A nanobody against a helical face of a Dam-replacing protein domain

The surface covered by this nanobody was mostly one side of a helix, where leucines and a glycine lay among polar and charged side chains, together with a small neighbouring patch from later in the chain. The target was the Dam-replacing protein HTH domain-containing protein from Moraxellaceae, and the sequence used may be only one domain of it.

Target sequence: MAEQTDQQAEYLEMRGLDDQHYQGLILEYLRKFKQAKRADFEKLLIDKLPQILDEDQRRHRVRNLLQKMRRDGLVEAKGLTWYLKKS

Starting nanobody: QVKLQESGGGLVQPGGSLRLSCASSVPIIIIVEAGWYRQAPGKQRELVAGIALSGGTDYADSVKGRFTISRDDAKNTVFLQMNSLTTEDTAVYYCNALILGGSRLQEYWGQGTQVTVSS

Backbone model:
């Protein structure tokens, strides 16, 4: 139990590092193109996300990334369109 | 506070090479975009080379084929390999990076490093 708890913490830490990388790619995209739909981010990340994920799991992962980035103040949405949050 | 530090500048003869490095004095989580700029006396600061997190690069025409920008994400370091240097490359070189740290996306500049090409 203690060893699995340590492995779970290590897994979550590594997943967090991966998520920060994906967030970086999303930010890079928005810097270049100024706006995007969720589908644009799904296409952006299709070859970067773990290939074992199916399409629904990839969409879920992208949605969760965007919601966290919105909560953190990195991006904003107006309707279905996403933007970098202005300072 | 993130602080960018350039190194590798100096005096070199024409035809020589230098390798510039740009590293954080504190841990950097994600460099979203980075670049090298230069400013010669009496001229505006100009982009020399840029590199994105996705791997895309861009170069000023005057340095294409001679300079190579690269990054080592494990070390959060950006490099500029400068080959076949000429006197026209003499300038102060600045590192610039857009860095995602935690929940903040911020732009940083180094203080600059002098590159002098003269015989």

Residues are numbered sequentially along each chain, with no antibody numbering scheme. The helical face ran from the target's Gln20 to Arg31, and the neighbouring patch comprised Asp72 and the loop residue Leu74. Every complex described here was modelled, and every binding outcome is a prediction from those models, not a measurement. Each round made substitutions in the nanobody and compared the result with the baseline, the best design up to that point.

Round 1. L98Y/L105Q altered CDR3, where Leu98 had rested against the target's Arg31 and Leu105 against its Leu27. Predicted binding was greatly reduced, and the baseline stood. The variant could not be placed on the target with confidence, leaving no new contacts to interpret. Glutamine would have put a polar amide against a leucine, a plausible cost, although the two substitutions were not separated.

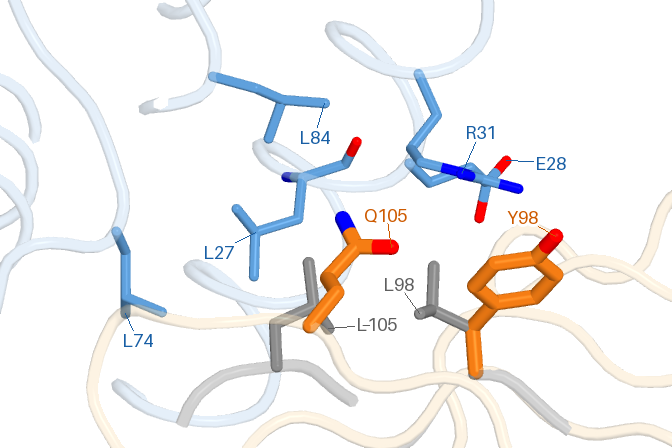
L98Y/L105Q laid onto the baseline pose near target Leu27, Arg31 and Leu74, with old side chains in gray, new ones in orange and target residues in blue. Here and below, any dashes link polar atoms that lie close in one sampled model; a bond that most other predictions lack is treated as absent in the text.

Round 2. L98Y/L100F put aromatic rings in place of Leu98, beside the target's Arg31, and Leu100, which lay against its Gln23, Leu27 and Leu74. Predicted binding was essentially unchanged, and neither was adopted. Tyr98 still met Arg31, while Phe100 kept the leucine's partners and also reached Gln20. Elsewhere, the binder's Val32 picked up Gly24 and its Leu105 picked up Arg31, but its Ser103 left Asp72. Both sites apparently had room for a ring, which made L105Q the likelier source of trouble in round 1.

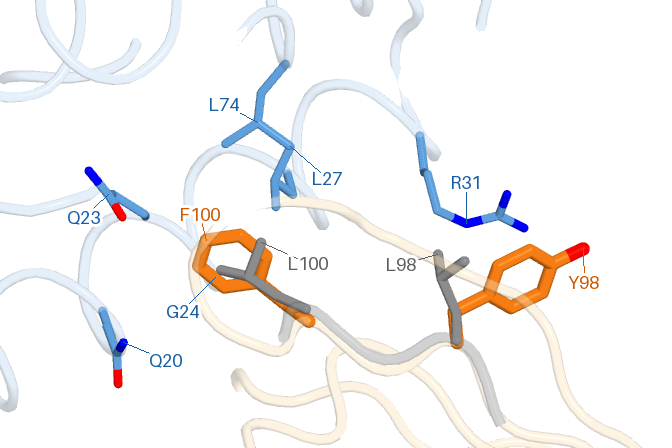
L98Y/L100F with target Gln20, Gln23, Leu27, Arg31 and Leu74.

Round 3. I29L/S54W changed Ile29 in CDR1, which touched the target's Gln20, and Ser54 in CDR2, which hydrogen-bonded to its Glu28 through both backbone and side chain. The pair was predicted to weaken binding severely and was dropped. No reliable pose emerged. Tryptophan removed a small hydroxyl suited to a carboxylate and added considerable bulk, which could explain the loss, but Leu29 may also have contributed.

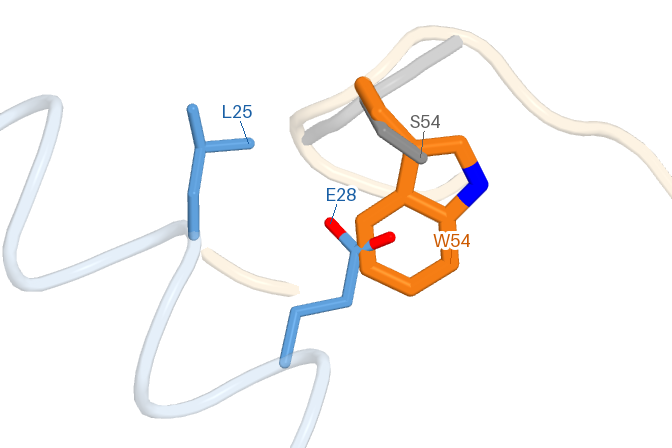
S54W laid onto the baseline pose beside target Leu25 and Glu28.

Round 4. I28N/S103G replaced Ile28 in CDR1, which had no consistent contact with the target, and Ser103 in CDR3, which leaned on the target's Asp72. Predicted binding was improved, and this became the baseline. Asn28 formed a hydrogen bond involving backbone with Gln20, whereas Gly103 only grazed Asp72 and Leu74. The new bond may have helped, or glycine may have let CDR3 settle more comfortably; the gain could not be assigned to either alone.

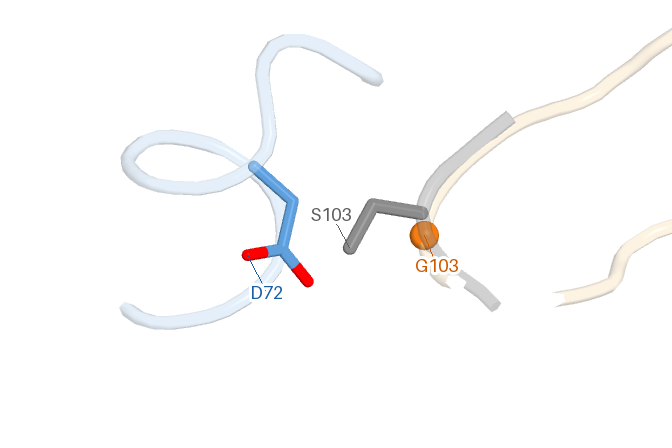
S103G beside target Asp72.

Round 5. I30T/L53G shortened Ile30 in CDR1, which covered the target's Gln20 and His21, and Leu53 in CDR2, which lay across His21, Gly24 and Leu25 and made a backbone hydrogen bond to Glu28. Predicted binding fell sharply, so the baseline was kept. The modelling gave no dependable arrangement of the complex. A glycine in a helix leaves a shallow hollow that a partner's side chain can fill, and removing Leu53 probably left the one at Gly24 open, while threonine thinned the nonpolar cover next door.

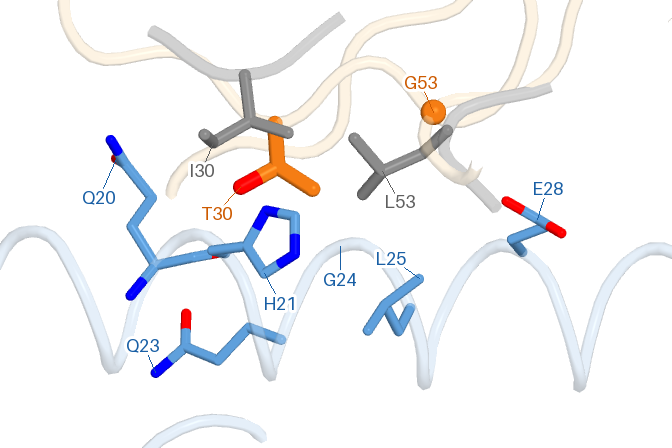
I30T/L53G laid onto the baseline pose near target Gln20, His21, Gly24, Leu25 and Glu28.

Round 6. L100T/G101H changed adjacent CDR3 residues: Leu100, now touching the target's Gln20 as well as Gln23, Leu27 and Leu74, and Gly101, which just brushed Gln20. The result was a large reduction in predicted binding, and the variant was set aside. Its position on the target was uncertain. Threonine is shorter and more polar than leucine and probably could not span the two target leucines, though an effect of His101 was not excluded.

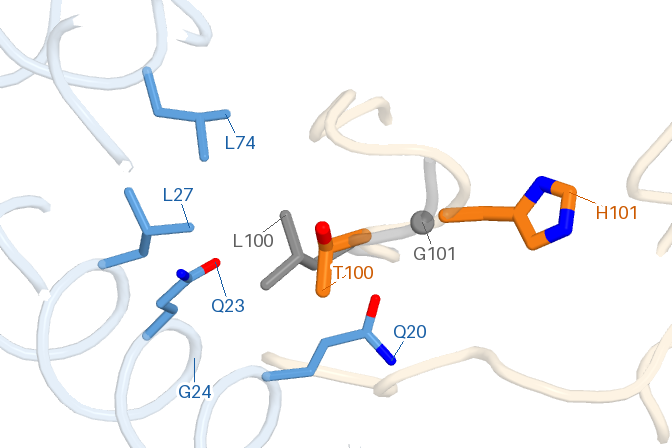
L100T/G101H laid onto the baseline pose near target Gln20, Gln23, Leu27 and Leu74.

Round 7. I30L/E33W exchanged Ile30, on the target's Gln20 and His21, and the CDR1 residue Glu33, which lay along Arg31 and formed a salt bridge with it. Predicted binding stayed about level, and the baseline remained. Leu30 kept the same partners, and Trp33 rested on Arg31 without the salt bridge. The binder's Asn28 lost its bond to Gln20, and its Leu98 lost touch with Arg31. An indole can associate favourably with arginine, which may have compensated; at least in this pairing, the salt bridge was dispensable.

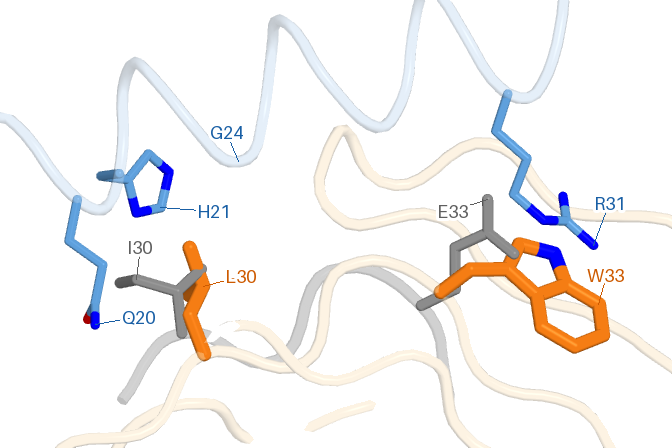
I30L/E33W with target Gln20, His21, Gly24 and Arg31.

Round 8. L53G/S54G removed the side chains of Leu53, over the target's His21, Gly24 and Leu25, and of Ser54, which shared with it the hydrogen bonding to Glu28. This was predicted to weaken binding drastically and was not kept. No convincing complex was obtained. Glycines can still make backbone hydrogen bonds, but the leucine's nonpolar surface and the serine's hydroxyl were gone, and the looser loop may have held its backbone less well against Glu28.

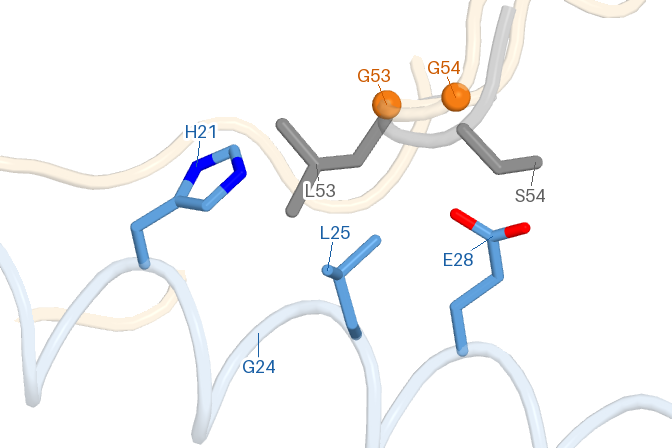
L53G/S54G laid onto the baseline pose near target His21, Gly24, Leu25 and Glu28.

Round 9. E33W/L100H replaced Glu33, the salt-bridge partner of the target's Arg31, and Leu100, which sat among Gln20, Gln23, Leu27 and Leu74. Predicted binding was much reduced, leaving the baseline in place. Trp33 again lay on Arg31, and His100 hydrogen-bonded to Gln23 while still touching Leu27 and Leu74. Since Trp33 had been tolerated alongside Leu30, suspicion fell mainly on the histidine. Burying a polar ring against leucines may have cost more than the hydrogen bond returned.

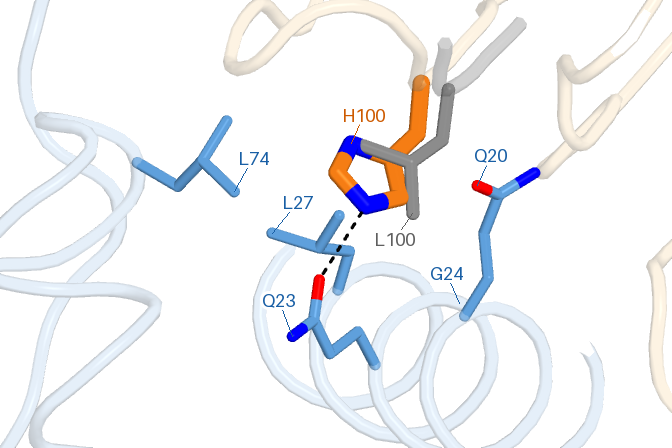
L100H with target Gln20, Gln23, Leu27 and Leu74.

Round 10. I29L/V32I made conservative changes in CDR1, where Ile29 by now only skimmed the target's Gln20 and Val32 pressed against its Glu28. Predicted binding dropped steeply, and the pair was discarded. Leu29 remained marginal, and Ile32 kept Glu28 and added Gly24, so the contacts did not explain the loss. Crowding at position 32 or a change in loop shape was possible; I29L had also been present in round 3.

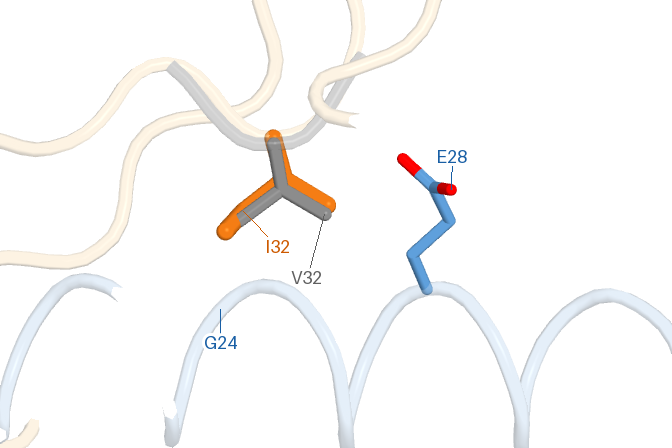
V32I beside target Gly24 and Glu28.

Round 11. I30E/L105I altered Ile30, against the target's Gln20 and His21, and Leu105, against its Leu27. The substitutions were predicted to weaken binding markedly and went no further. There was no trustworthy pose to inspect. Glutamate introduced a charge where isoleucine and leucine had both served, and isoleucine at 105, branching closer to the backbone, might have fitted Leu27 less well. Either could have been responsible.

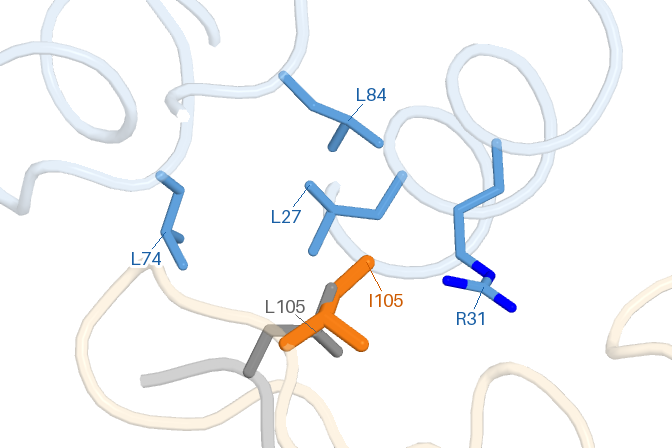
L105I laid onto the baseline pose near target Leu27, Arg31 and Leu74.

Round 12. N28D/L100E placed acids at Asn28, hydrogen-bonded to the target's Gln20, and at Leu100, in contact with Gln20, Gln23, Leu27 and Leu74. Predicted binding was far weaker, and the baseline held. The nanobody adopted a different pose, in which neither new residue made a lasting contact. A carboxylate is costly to bury against leucines, so Glu100 was a likely cause, consistent with the other polar replacements there, although Asp28 was not tested alone.

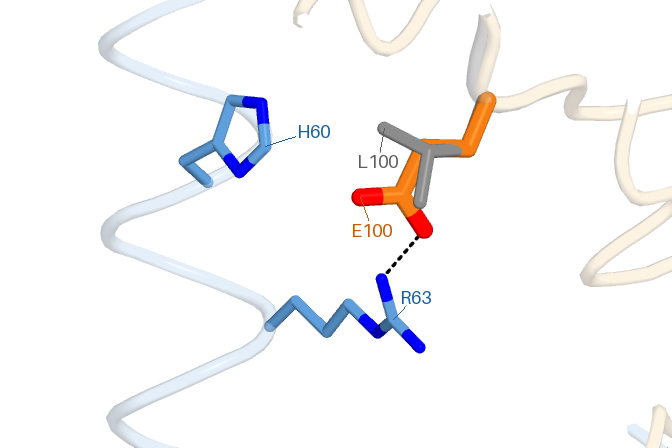
L100E near target His60 and Arg63, with the old binder laid onto the new pose.

Round 13. A52L/G101Y enlarged Ala52 in CDR2, which touched the target's Glu28, and Gly101 in CDR3, at the fringe of Gln20. The pair was predicted to strengthen binding and was carried forward. Leu52 stayed against Glu28, Tyr101 found no steady partner, and the binder's Asn28 lost its hydrogen bond to Gln20. Leucine may have covered the aliphatic stem of Glu28 more fully, though an indirect effect of tyrosine on CDR3 was also possible. The improvement evidently did not need the bond gained in round 4.

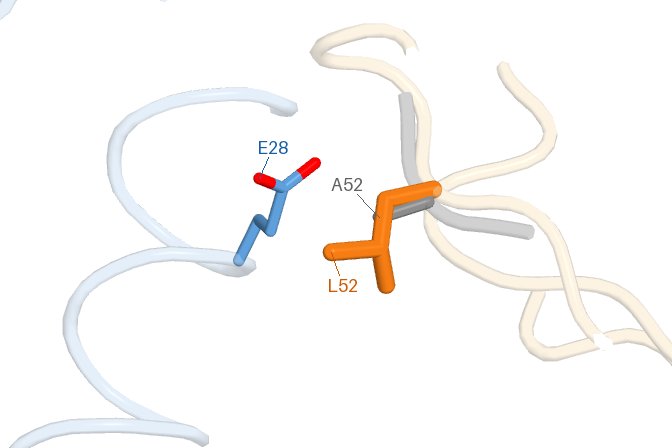
A52L beside target Glu28.

Round 14. L53W/S54R put larger side chains at Leu53, on the target's His21, Gly24 and Leu25, and at Ser54, both of them hydrogen-bonded to Glu28. Predicted binding suffered heavily, and the baseline was retained. The variant had no well-defined placement. Arginine might in principle pair with Glu28, but this turn of CDR2 lay close to the helix and probably lacked room for so much bulk. With glycines also poorly tolerated, a fairly exact fit seemed to be needed.

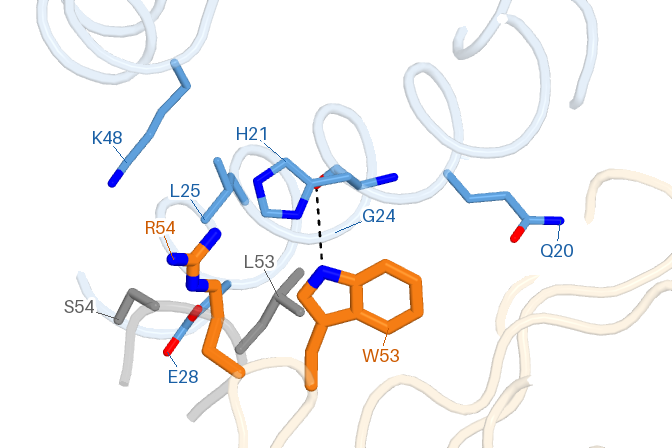
L53W/S54R with target His21, Gly24, Leu25, Glu28 and Lys48.

Round 15. G56P/D58N changed Gly56 and Asp58 in CDR2, neither of which had regular contact with the target. Predicted binding was improved, and the variant became the new baseline. Pro56 and Asn58 did not engage the target either, so direct contacts offered no explanation. Proline might have stiffened the loop carrying residues 52 to 54, and asparagine removed a negative charge from the loop that faced Glu28, but both ideas remained conjecture.

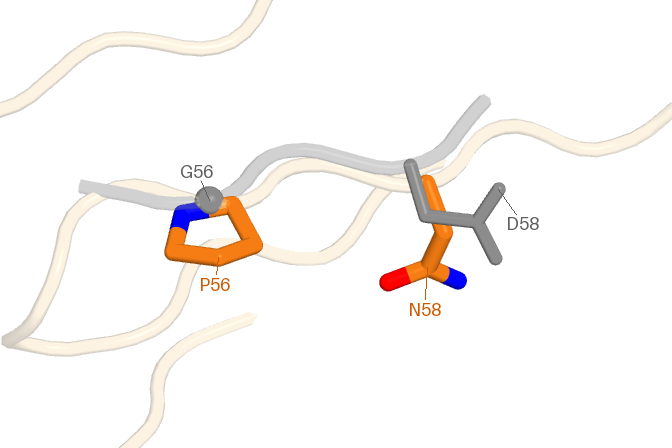
G56P/D58N, with no target residue close enough to be drawn.

Round 16. I30V/E33K trimmed Ile30, on the target's Gln20 and His21, and reversed the charge of Glu33, which was paired with Arg31. Predicted binding was strongly reduced, and neither substitution was kept. The complex could not be modelled with confidence. Lysine would be expected to repel Arg31, unlike the neutral tryptophan tolerated earlier, and valine may also have been too short for its site.

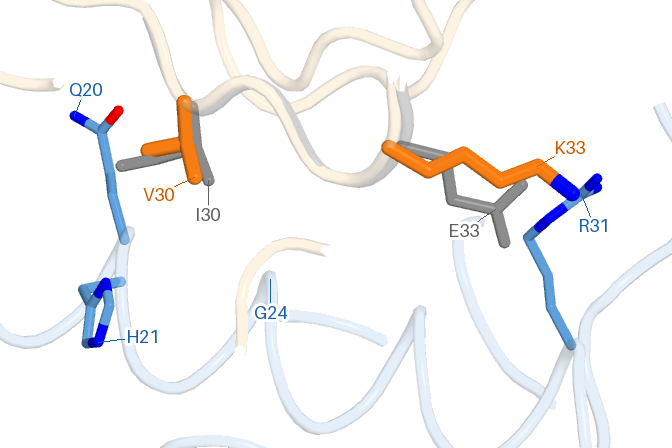
I30V/E33K laid onto the baseline pose near target Gln20, His21, Gly24 and Arg31.

Round 17. Y101R/G102R introduced arginines at Tyr101 and Gly102, CDR3 residues without stable target contacts. There was no appreciable change in predicted binding, and the baseline stayed. Neither arginine settled on the target, suggesting that this part of the loop faced solvent. That tyrosine could be replaced so readily argued against a specific role for its ring.

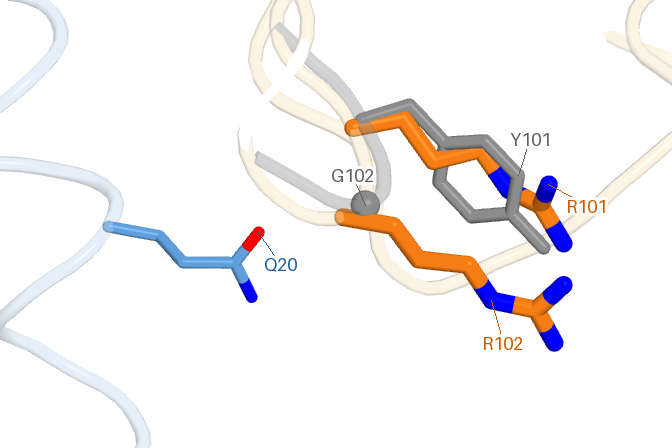
Y101R/G102R near target Gln20.

Round 18. L52K/R104W replaced Leu52, against the target's Glu28, and Arg104 in CDR3, which lightly touched its Leu74. These were predicted to weaken binding substantially and were rejected. The pose shifted; Lys52 lay against Glu28 without forming a salt bridge, and Trp104 made only slight contact with Leu74. The lysine may have paid for partial burial without gaining a charge pair, or the tryptophan may have disturbed CDR3.

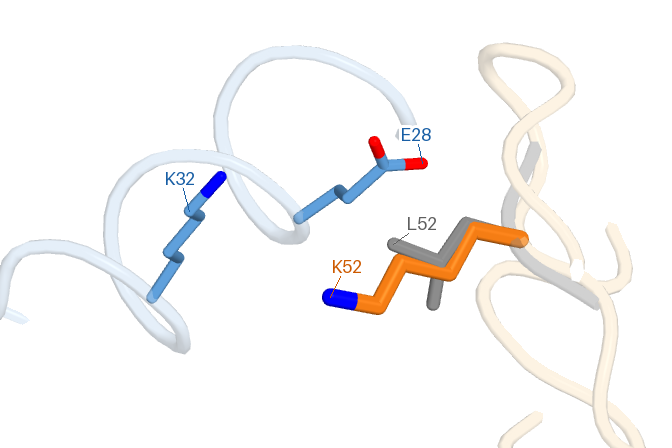
L52K with target Glu28 and Lys32.

The best design overall was the round 15 variant, carrying I28N/A52L/G56P/D58N/G101Y/S103G. Its predicted binding was greatly improved over the start, and its interface was modelled with confidence.

Final nanobody: QVKLQESGGGLVQPGGSLRLSCASSVPNIIIVEAGWYRQAPGKQRELVAGILLSGPTNYADSVKGRFTISRDDAKNTVFLQMNSLTTEDTAVYYCNALILYGGRLQEYWGQGTQVTVSS

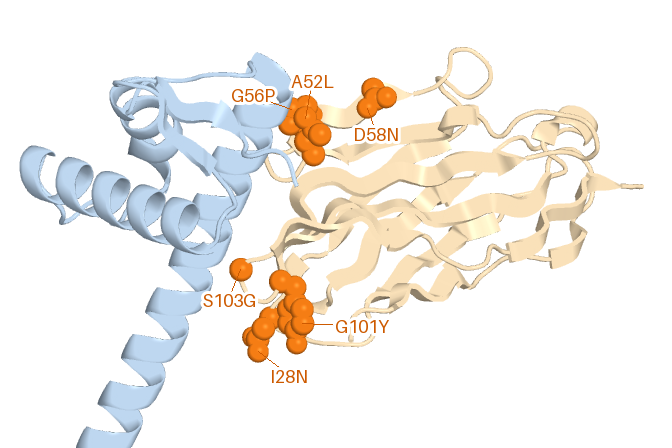
The whole final complex, with the target in pale blue, the binder in pale orange and the side chains that differ from the start as orange spheres.

Because substitutions always came in pairs, the preferences of single positions were inferences. The predictions favoured keeping the original core and making changes around its edge. In CDR2 that meant Leu53 over the target's His21, Gly24 and Leu25, a small hydrogen-bonding Ser54 at Glu28, and a nonpolar residue at 52, leucine in the best design. In CDR1 they favoured isoleucine or leucine at 30 against Gln20 and His21, the original Ile29 and Val32, and glutamate at 33 facing Arg31, with tryptophan a conditional alternative. In CDR3 they favoured leucine or phenylalanine at 100 against Gln23, Leu27 and Leu74, leucine at 105 on Leu27, and leucine or tyrosine at 98 beside Arg31, while 101 and 102 allowed more freedom. They disfavoured variants with polar or charged side chains at 30, 100 or 105, lysine at 33 or 52, or either glycine or much greater bulk at 53 and 54.